Interface edits in a nanobody against RsfS

The target was ribosomal silencing factor RsfS from the Terrabacteria group.

Target sequence: MSATSQAIQTARIAAQAANSKIGHDIVAFDVSQQLAIADVFLIVSGNSEPQVGAIVDEIVAKIIEKEDARPIRREGEREQRWVLLDYGDVVVHVQHQEDRALYNLERLWKDCPQIDLQLN

Starting nanobody, numbered sequentially: DVQLVESGGGLVQAGGSLRLSCAASGFTGRTLEDYWGRQAPGKGREWVSDIDASTGETYYASSVKGRFTISRDNAKNTLYLQMNNLKPEDTALYYCVKLLLSPTIYIYPVWGQGTQVTVSS

Here is the predicted structure of the unmutated complex.
């Protein structure tokens, strides 16, 4: 019915990592009622392709450090404009700000509850 | 194996109209969103308009609002962009994008090759 506490914790780790690399427009949605196999979609913007890469690297490093977990699948790393990190119950999207504006993924989930990422 | 083919571009005088089409074939996933974008020579890609696949809600860049209309014909798998009151600054390669959701919850875009629109003054 709702995202698990483990999925929320993983999303918070990812969001804090993205924030530490100056990621922006960081939001997450509880998509568990719309999708069968995922609980959380996390969306992050970066200002440039190198910054997208840095955000991705930090997210991966922090989830390894804190949860000993690695992505099941990674996509989009060649251009570093839209990178997907699939952790199963959490899916992370790191986008260059131009792609964020173009695709506006959060509108797809406007009726889903947002997750408090506890950023500060 | 998804393919998007744009058509309807061409040369038109300022103040004129064109209707662009984007025919989709070969897809088996779920469409989340359809977009029109454009790229003028020497410039980056610019979002023009999009339409939500499930609700039909439409959105427009401020530079085209009131002049352009996005629509979709689900029976024909075709996306349209009606462009009225065209201006020289609308000159660009126009391309459609389909945002797909795979069965494994991977979200990815598919791009068309584009159709050229040239607006003479």

All structures and binding outcomes reported here were computed rather than measured.

In simulations of the complex, the design with Y35Q, D50W, Y59V and L99I was predicted to bind less favorably than the starting incumbent. Binder Tyr35 had hydrogen-bonded to the backbone of target Tyr103, and binder Leu99 had rested on target Trp82 and Tyr103. Binder Asp50 and Tyr59 had held target Arg107 by a salt bridge and packing, respectively. The variant could not be placed reliably, and no single edit could be blamed.

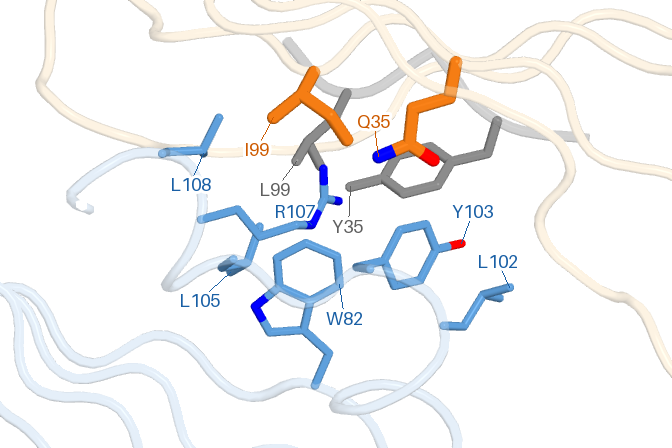
L99I and Y35Q near target Trp82, Leu102 and Tyr103, with old side chains gray, new ones orange and target residues blue. Each close-up shows one of several predicted models, with close polar atoms joined by dashes; the discussion ignores those that don't recur across predictions.

With D52Q, I105L and Y106A, affinity was expected to fall. Binder Ile105 had covered target Leu35, Ile37 and Ala38, binder Tyr106 had met target Glu75 and Leu84, and binder Asp52 had grazed target Leu108. The new geometry was too uncertain to explain the loss.

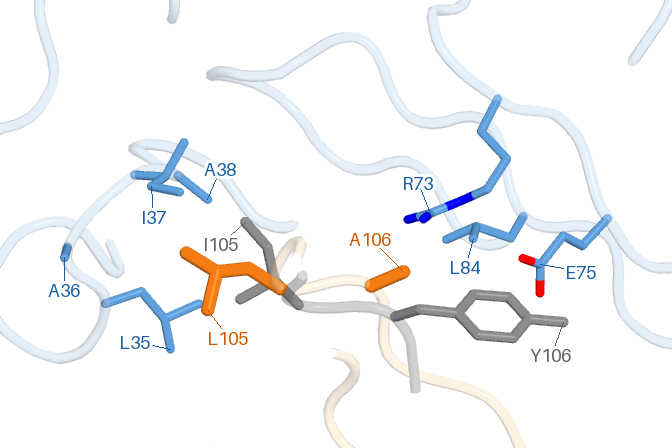
I105L and Y106A near target Leu35, Ile37, Glu75 and Leu84.

The binder with L32D and L101M was a weaker predicted hit than the incumbent. The replaced leucines had contacted target Leu108 and Leu35, respectively. No dependable model showed what their replacements did.

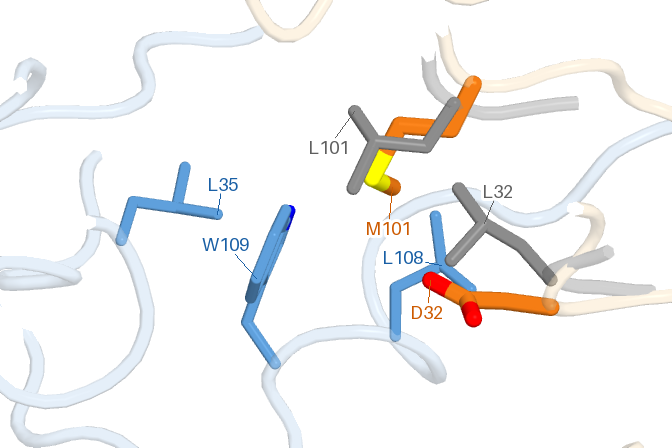
L101M and L32D near target Leu35, Leu108 and Trp109.

The D50W, L99F and I107L edits compromised predicted affinity. They removed the charge paired with target Arg107 and reshaped two side chains lying against target Trp82. The binding mode was unresolved, but both designs with binder Trp50 had now lost, consistent with a useful salt bridge.

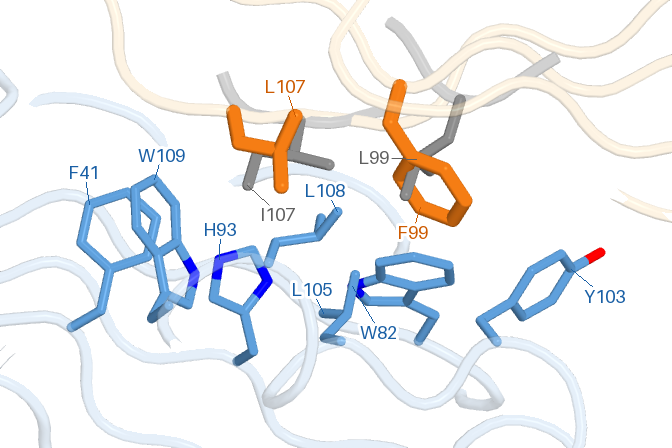
I107L and L99F near target Phe41, Trp82, His93 and Tyr103.

Y106F with P109V weakened modelled binding and gave no trustworthy structure. The first edit removed a hydroxyl from the ring beside target Glu75 and Leu84. The second replaced a proline seated on target Trp82 and Tyr103. Proline both stiffens loops and stacks well on aromatic rings, although its contribution was not isolated.

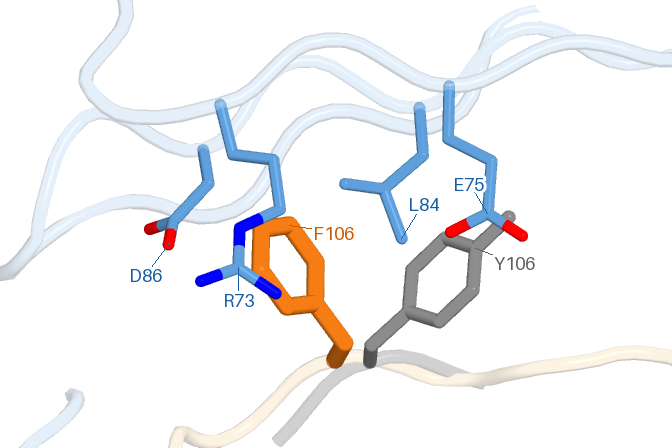
Y106F near target Arg73, Glu75 and Leu84.

D52S left the nanobody a stronger predicted binder and was carried forward. Binder Asp52 had only brushed target Leu108, and the serine made no consistent contact, while binder Trp111 gained packing against target Leu102. The local contacts did not explain the gain, which may have reflected a small shift in seating.

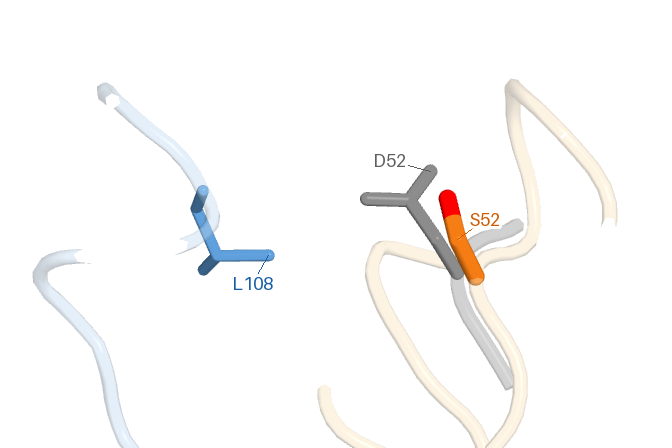
D52S near target Leu108.

In simulations, the V97I and L101M variant was predicted to bind more favorably than the incumbent, and both edits were kept. Binder Ile97 retained target Tyr103 and added Leu102. Binder Met101 lay against target Leu35 and Trp109, where leucine had scarcely reached the former. Binder Ile105 also exchanged target Leu35 for Val91. Greater hydrophobic reach plausibly helped, though the credit could not be divided.

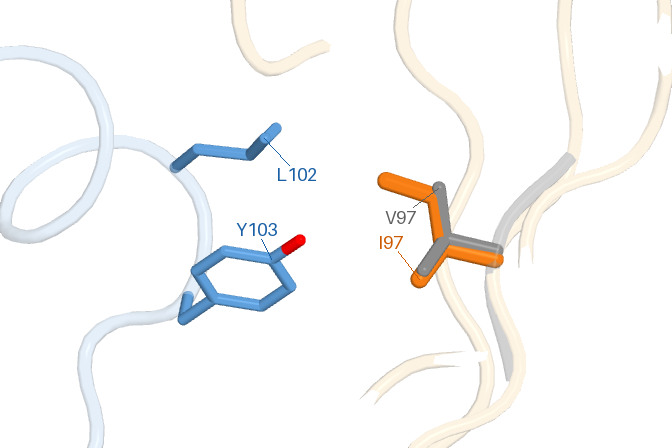
V97I near target Leu102 and Tyr103.

With Y59H and L99F, affinity was expected to fall sharply. Binder Tyr59 had lain along target Arg107, and binder Leu99 against target Trp82. Histidine offers arginine a poorer aromatic face, and phenylalanine may have crowded the tryptophan, but no reliable structure supported either inference.

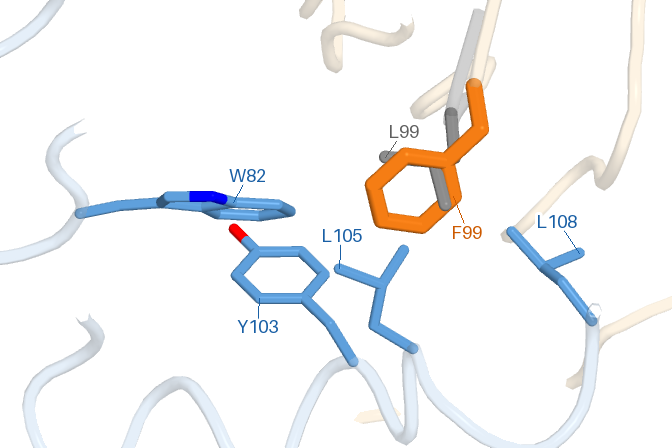
L99F near target Trp82 and Tyr103.

The binder with L32D alone was a far weaker predicted hit than the incumbent. Binder Leu32 had packed against target Leu108, which aspartate hardly reached. In this background, trading a nonpolar contact for a charge appeared costly.

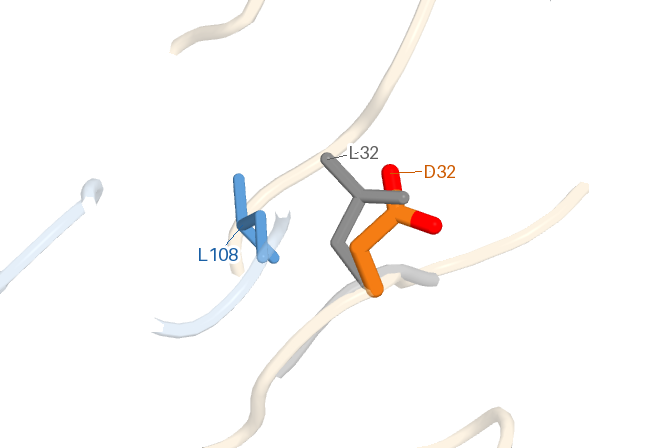
L32D near target Leu108.

The E33Q, S52D and I105A edits roughly spared predicted affinity and were not adopted. Binder Gln33 firmed up a marginal contact with target Leu108, and binder position 52 remained disengaged. Binder Ala105 kept target Ile37 but lost Val91. The gain and loss may have cancelled.

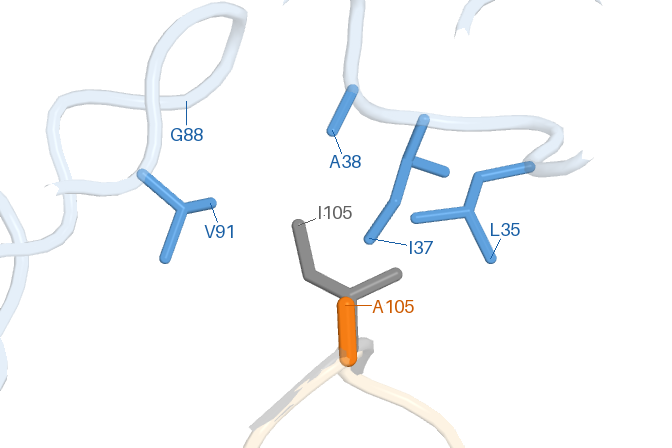
I105A near target Ile37 and Val91.

I107L left modelled binding essentially unchanged, and the incumbent stood. Like isoleucine, binder Leu107 contacted target Trp82 and His93, but it traded target Phe41 for target Leu105. This pocket seemed to accept either branching pattern.

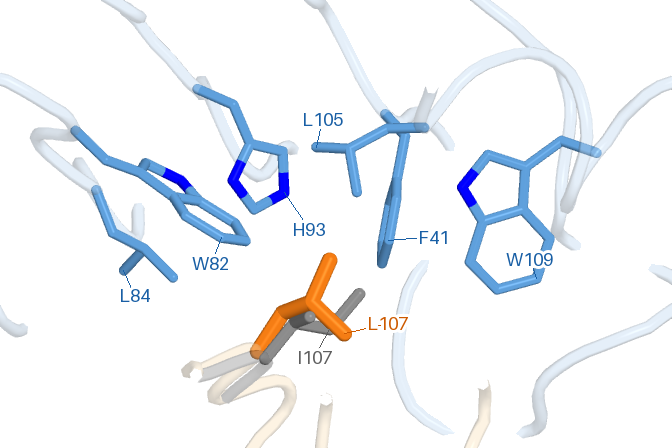
I107L near target Phe41, Trp82, His93 and Leu105.

E33A, S52Q and I105L made the nanobody a stronger predicted binder and were all retained. Binder Gln52 reached target Arg107, where serine had lacked a partner. Binder Leu105 kept target Ile37 and exchanged Val91 for Leu35, while binder Ala33 remained peripheral. Binder Trp47 and Glu57 also gained packing against target Arg107 and Lys110, respectively. Fuller coverage of these long basic side chains may have contributed.

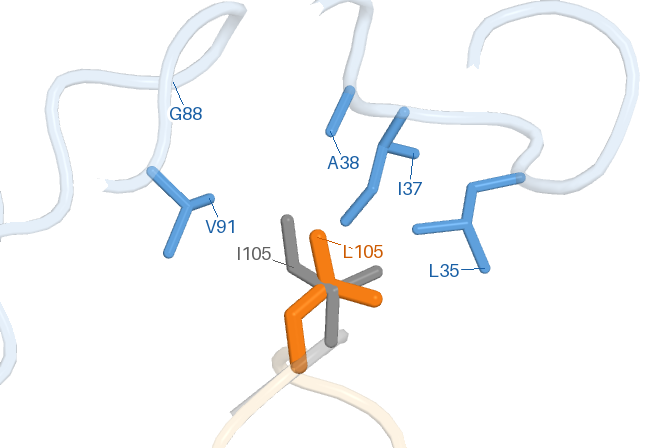
I105L near target Leu35, Ile37 and Val91.

In simulations, the A33G and Y106R variant was predicted to bind less favorably than the incumbent. Binder Arg106 kept the tyrosine's contact with target Glu75, added a salt bridge to it and reached target Leu84. However, binder Gly33 lost a faint contact with target Leu108, and binder Glu57 stopped packing against target Lys110. The contacts did not clearly explain the decline; glycine's flexibility or the cost of desolvating arginine may have outweighed the new ion pair.

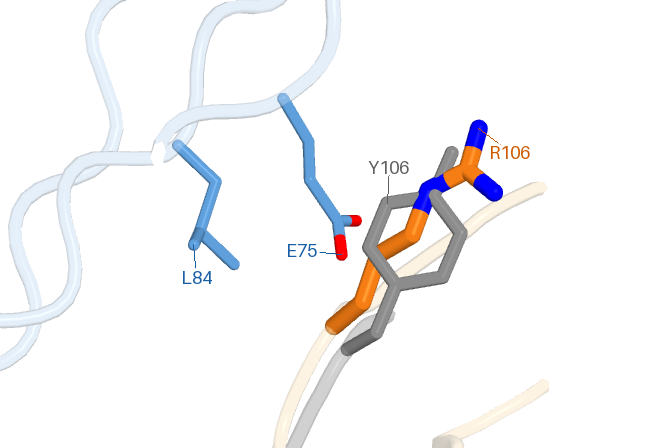
Y106R near target Glu75 and Leu84.

With L32D, E57D, P103A and Y106A, affinity was expected to rise, and this design became the incumbent. Binder Asp57 preserved the salt bridge to target Lys110, and binder Ala103, like proline, only skimmed target Ile37. Binder Asp32 and Ala106 largely withdrew from target Leu108 and Glu75, respectively, and binder Leu99 left target Trp82. Meanwhile, binder Leu105 gave up target Ile37 for Phe41 and Val91 and gained a backbone hydrogen bond to target His93. The edits may together have let CDR3, the third binding loop, settle deeper, offsetting an L32D edit that had been harmful alone.

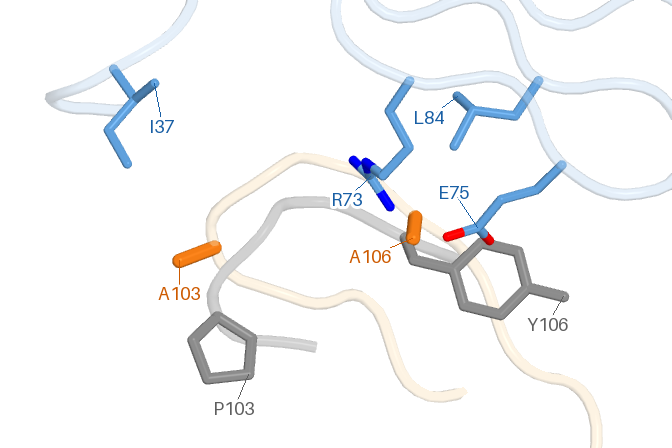
Y106A and P103A near target Ile37, Arg73, Glu75 and Leu84.

The binder with D57N and Y59T was a far weaker predicted hit than the incumbent and had no dependable placement. The edits removed the charge paired with target Lys110 and the ring beside target Arg107. Both losses plausibly mattered. Every design replacing binder Tyr59 had lost, though always with other edits present.

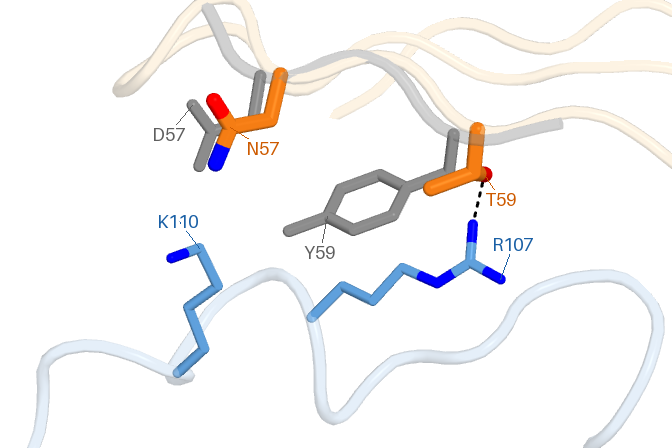
Y59T and D57N near target Arg107 and Lys110.

The D32L, Q52N, I97V and A106L edits severely compromised predicted affinity. Binder Leu32 regained target Leu108, and binder Leu106 engaged target Glu75 and Leu84. However, the shorter binder Asn52 lost target Arg107, and binder Val97 lost target Leu102 and most contact with Tyr103. Binder Met101 also left target Trp109, while binder Leu105 retreated from target Phe41 and Val91 to Ile37. That reversal suggested that bulk at binder position 106 opposed the deeper seating, although no edit was isolated.

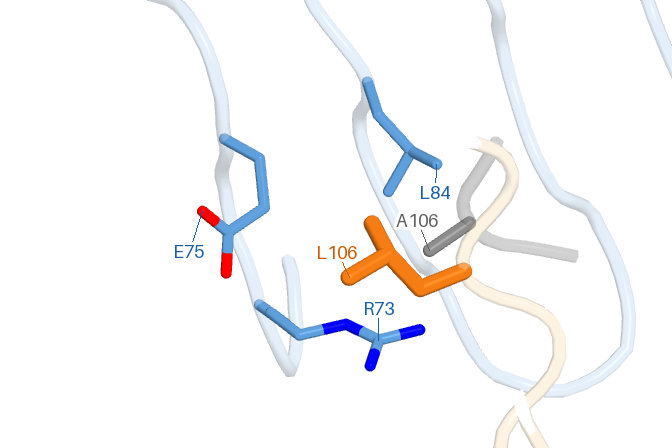
A106L near target Arg73, Glu75 and Leu84.

The best design carried L32D, E33A, D52Q, E57D, V97I, L101M, P103A, I105L and Y106A relative to the start. It was predicted to bind far better than the starting nanobody, with a confidently modelled interface.

Final sequence: DVQLVESGGGLVQAGGSLRLSCAASGFTGRTDADYWGRQAPGKGREWVSDIQASTGDTYYASSVKGRFTISRDNAKNTLYLQMNNLKPEDTALYYCIKLLMSATLAIYPVWGQGTQVTVSS

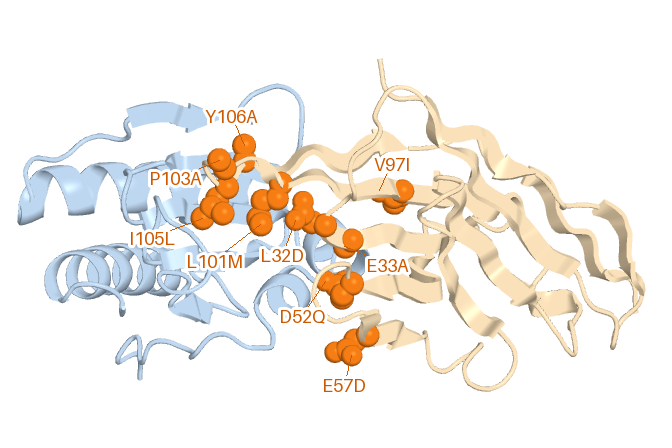
The final complex, with the target pale blue, the binder pale orange and side chains that differ from the start as orange spheres.

Overall, the predictions favored a hydrophobic CDR3 fitted to the target's nonpolar and aromatic surface. Binder Ile97, Leu99 and Pro109 gathered around target Tyr103, and binder Met101 reached target Trp109. Binder Leu105 contacted target Leu35, Ala38, Phe41, Val91 and Trp109, while isoleucine or leucine at binder position 107 suited target Trp82 and His93. Hydrogen bonds linked binder Tyr35 and Trp111 to target Tyr103, binder Thr104 to target Arg73, and the binder Leu105 backbone to target His93.

At the target's basic patch, the predictions favored acids supported by packing. Binder Asp50 paired with target Arg107, flanked by binder Trp47, Gln52 and Tyr59, and binder Asp57 paired with target Lys110. Elsewhere, binder Arg45 bridged to target Asp99. Designs that neutralized either binder acid, replaced binder Tyr59, Leu99 or Pro109, or shortened binder Gln52 and Ile97 were disfavored, although this evidence came from combined edits. Alanine at binder position 106 and aspartate at 32 succeeded only in one combination, so the predictions favored judging such edits by the fit of the whole interface rather than by a single contact.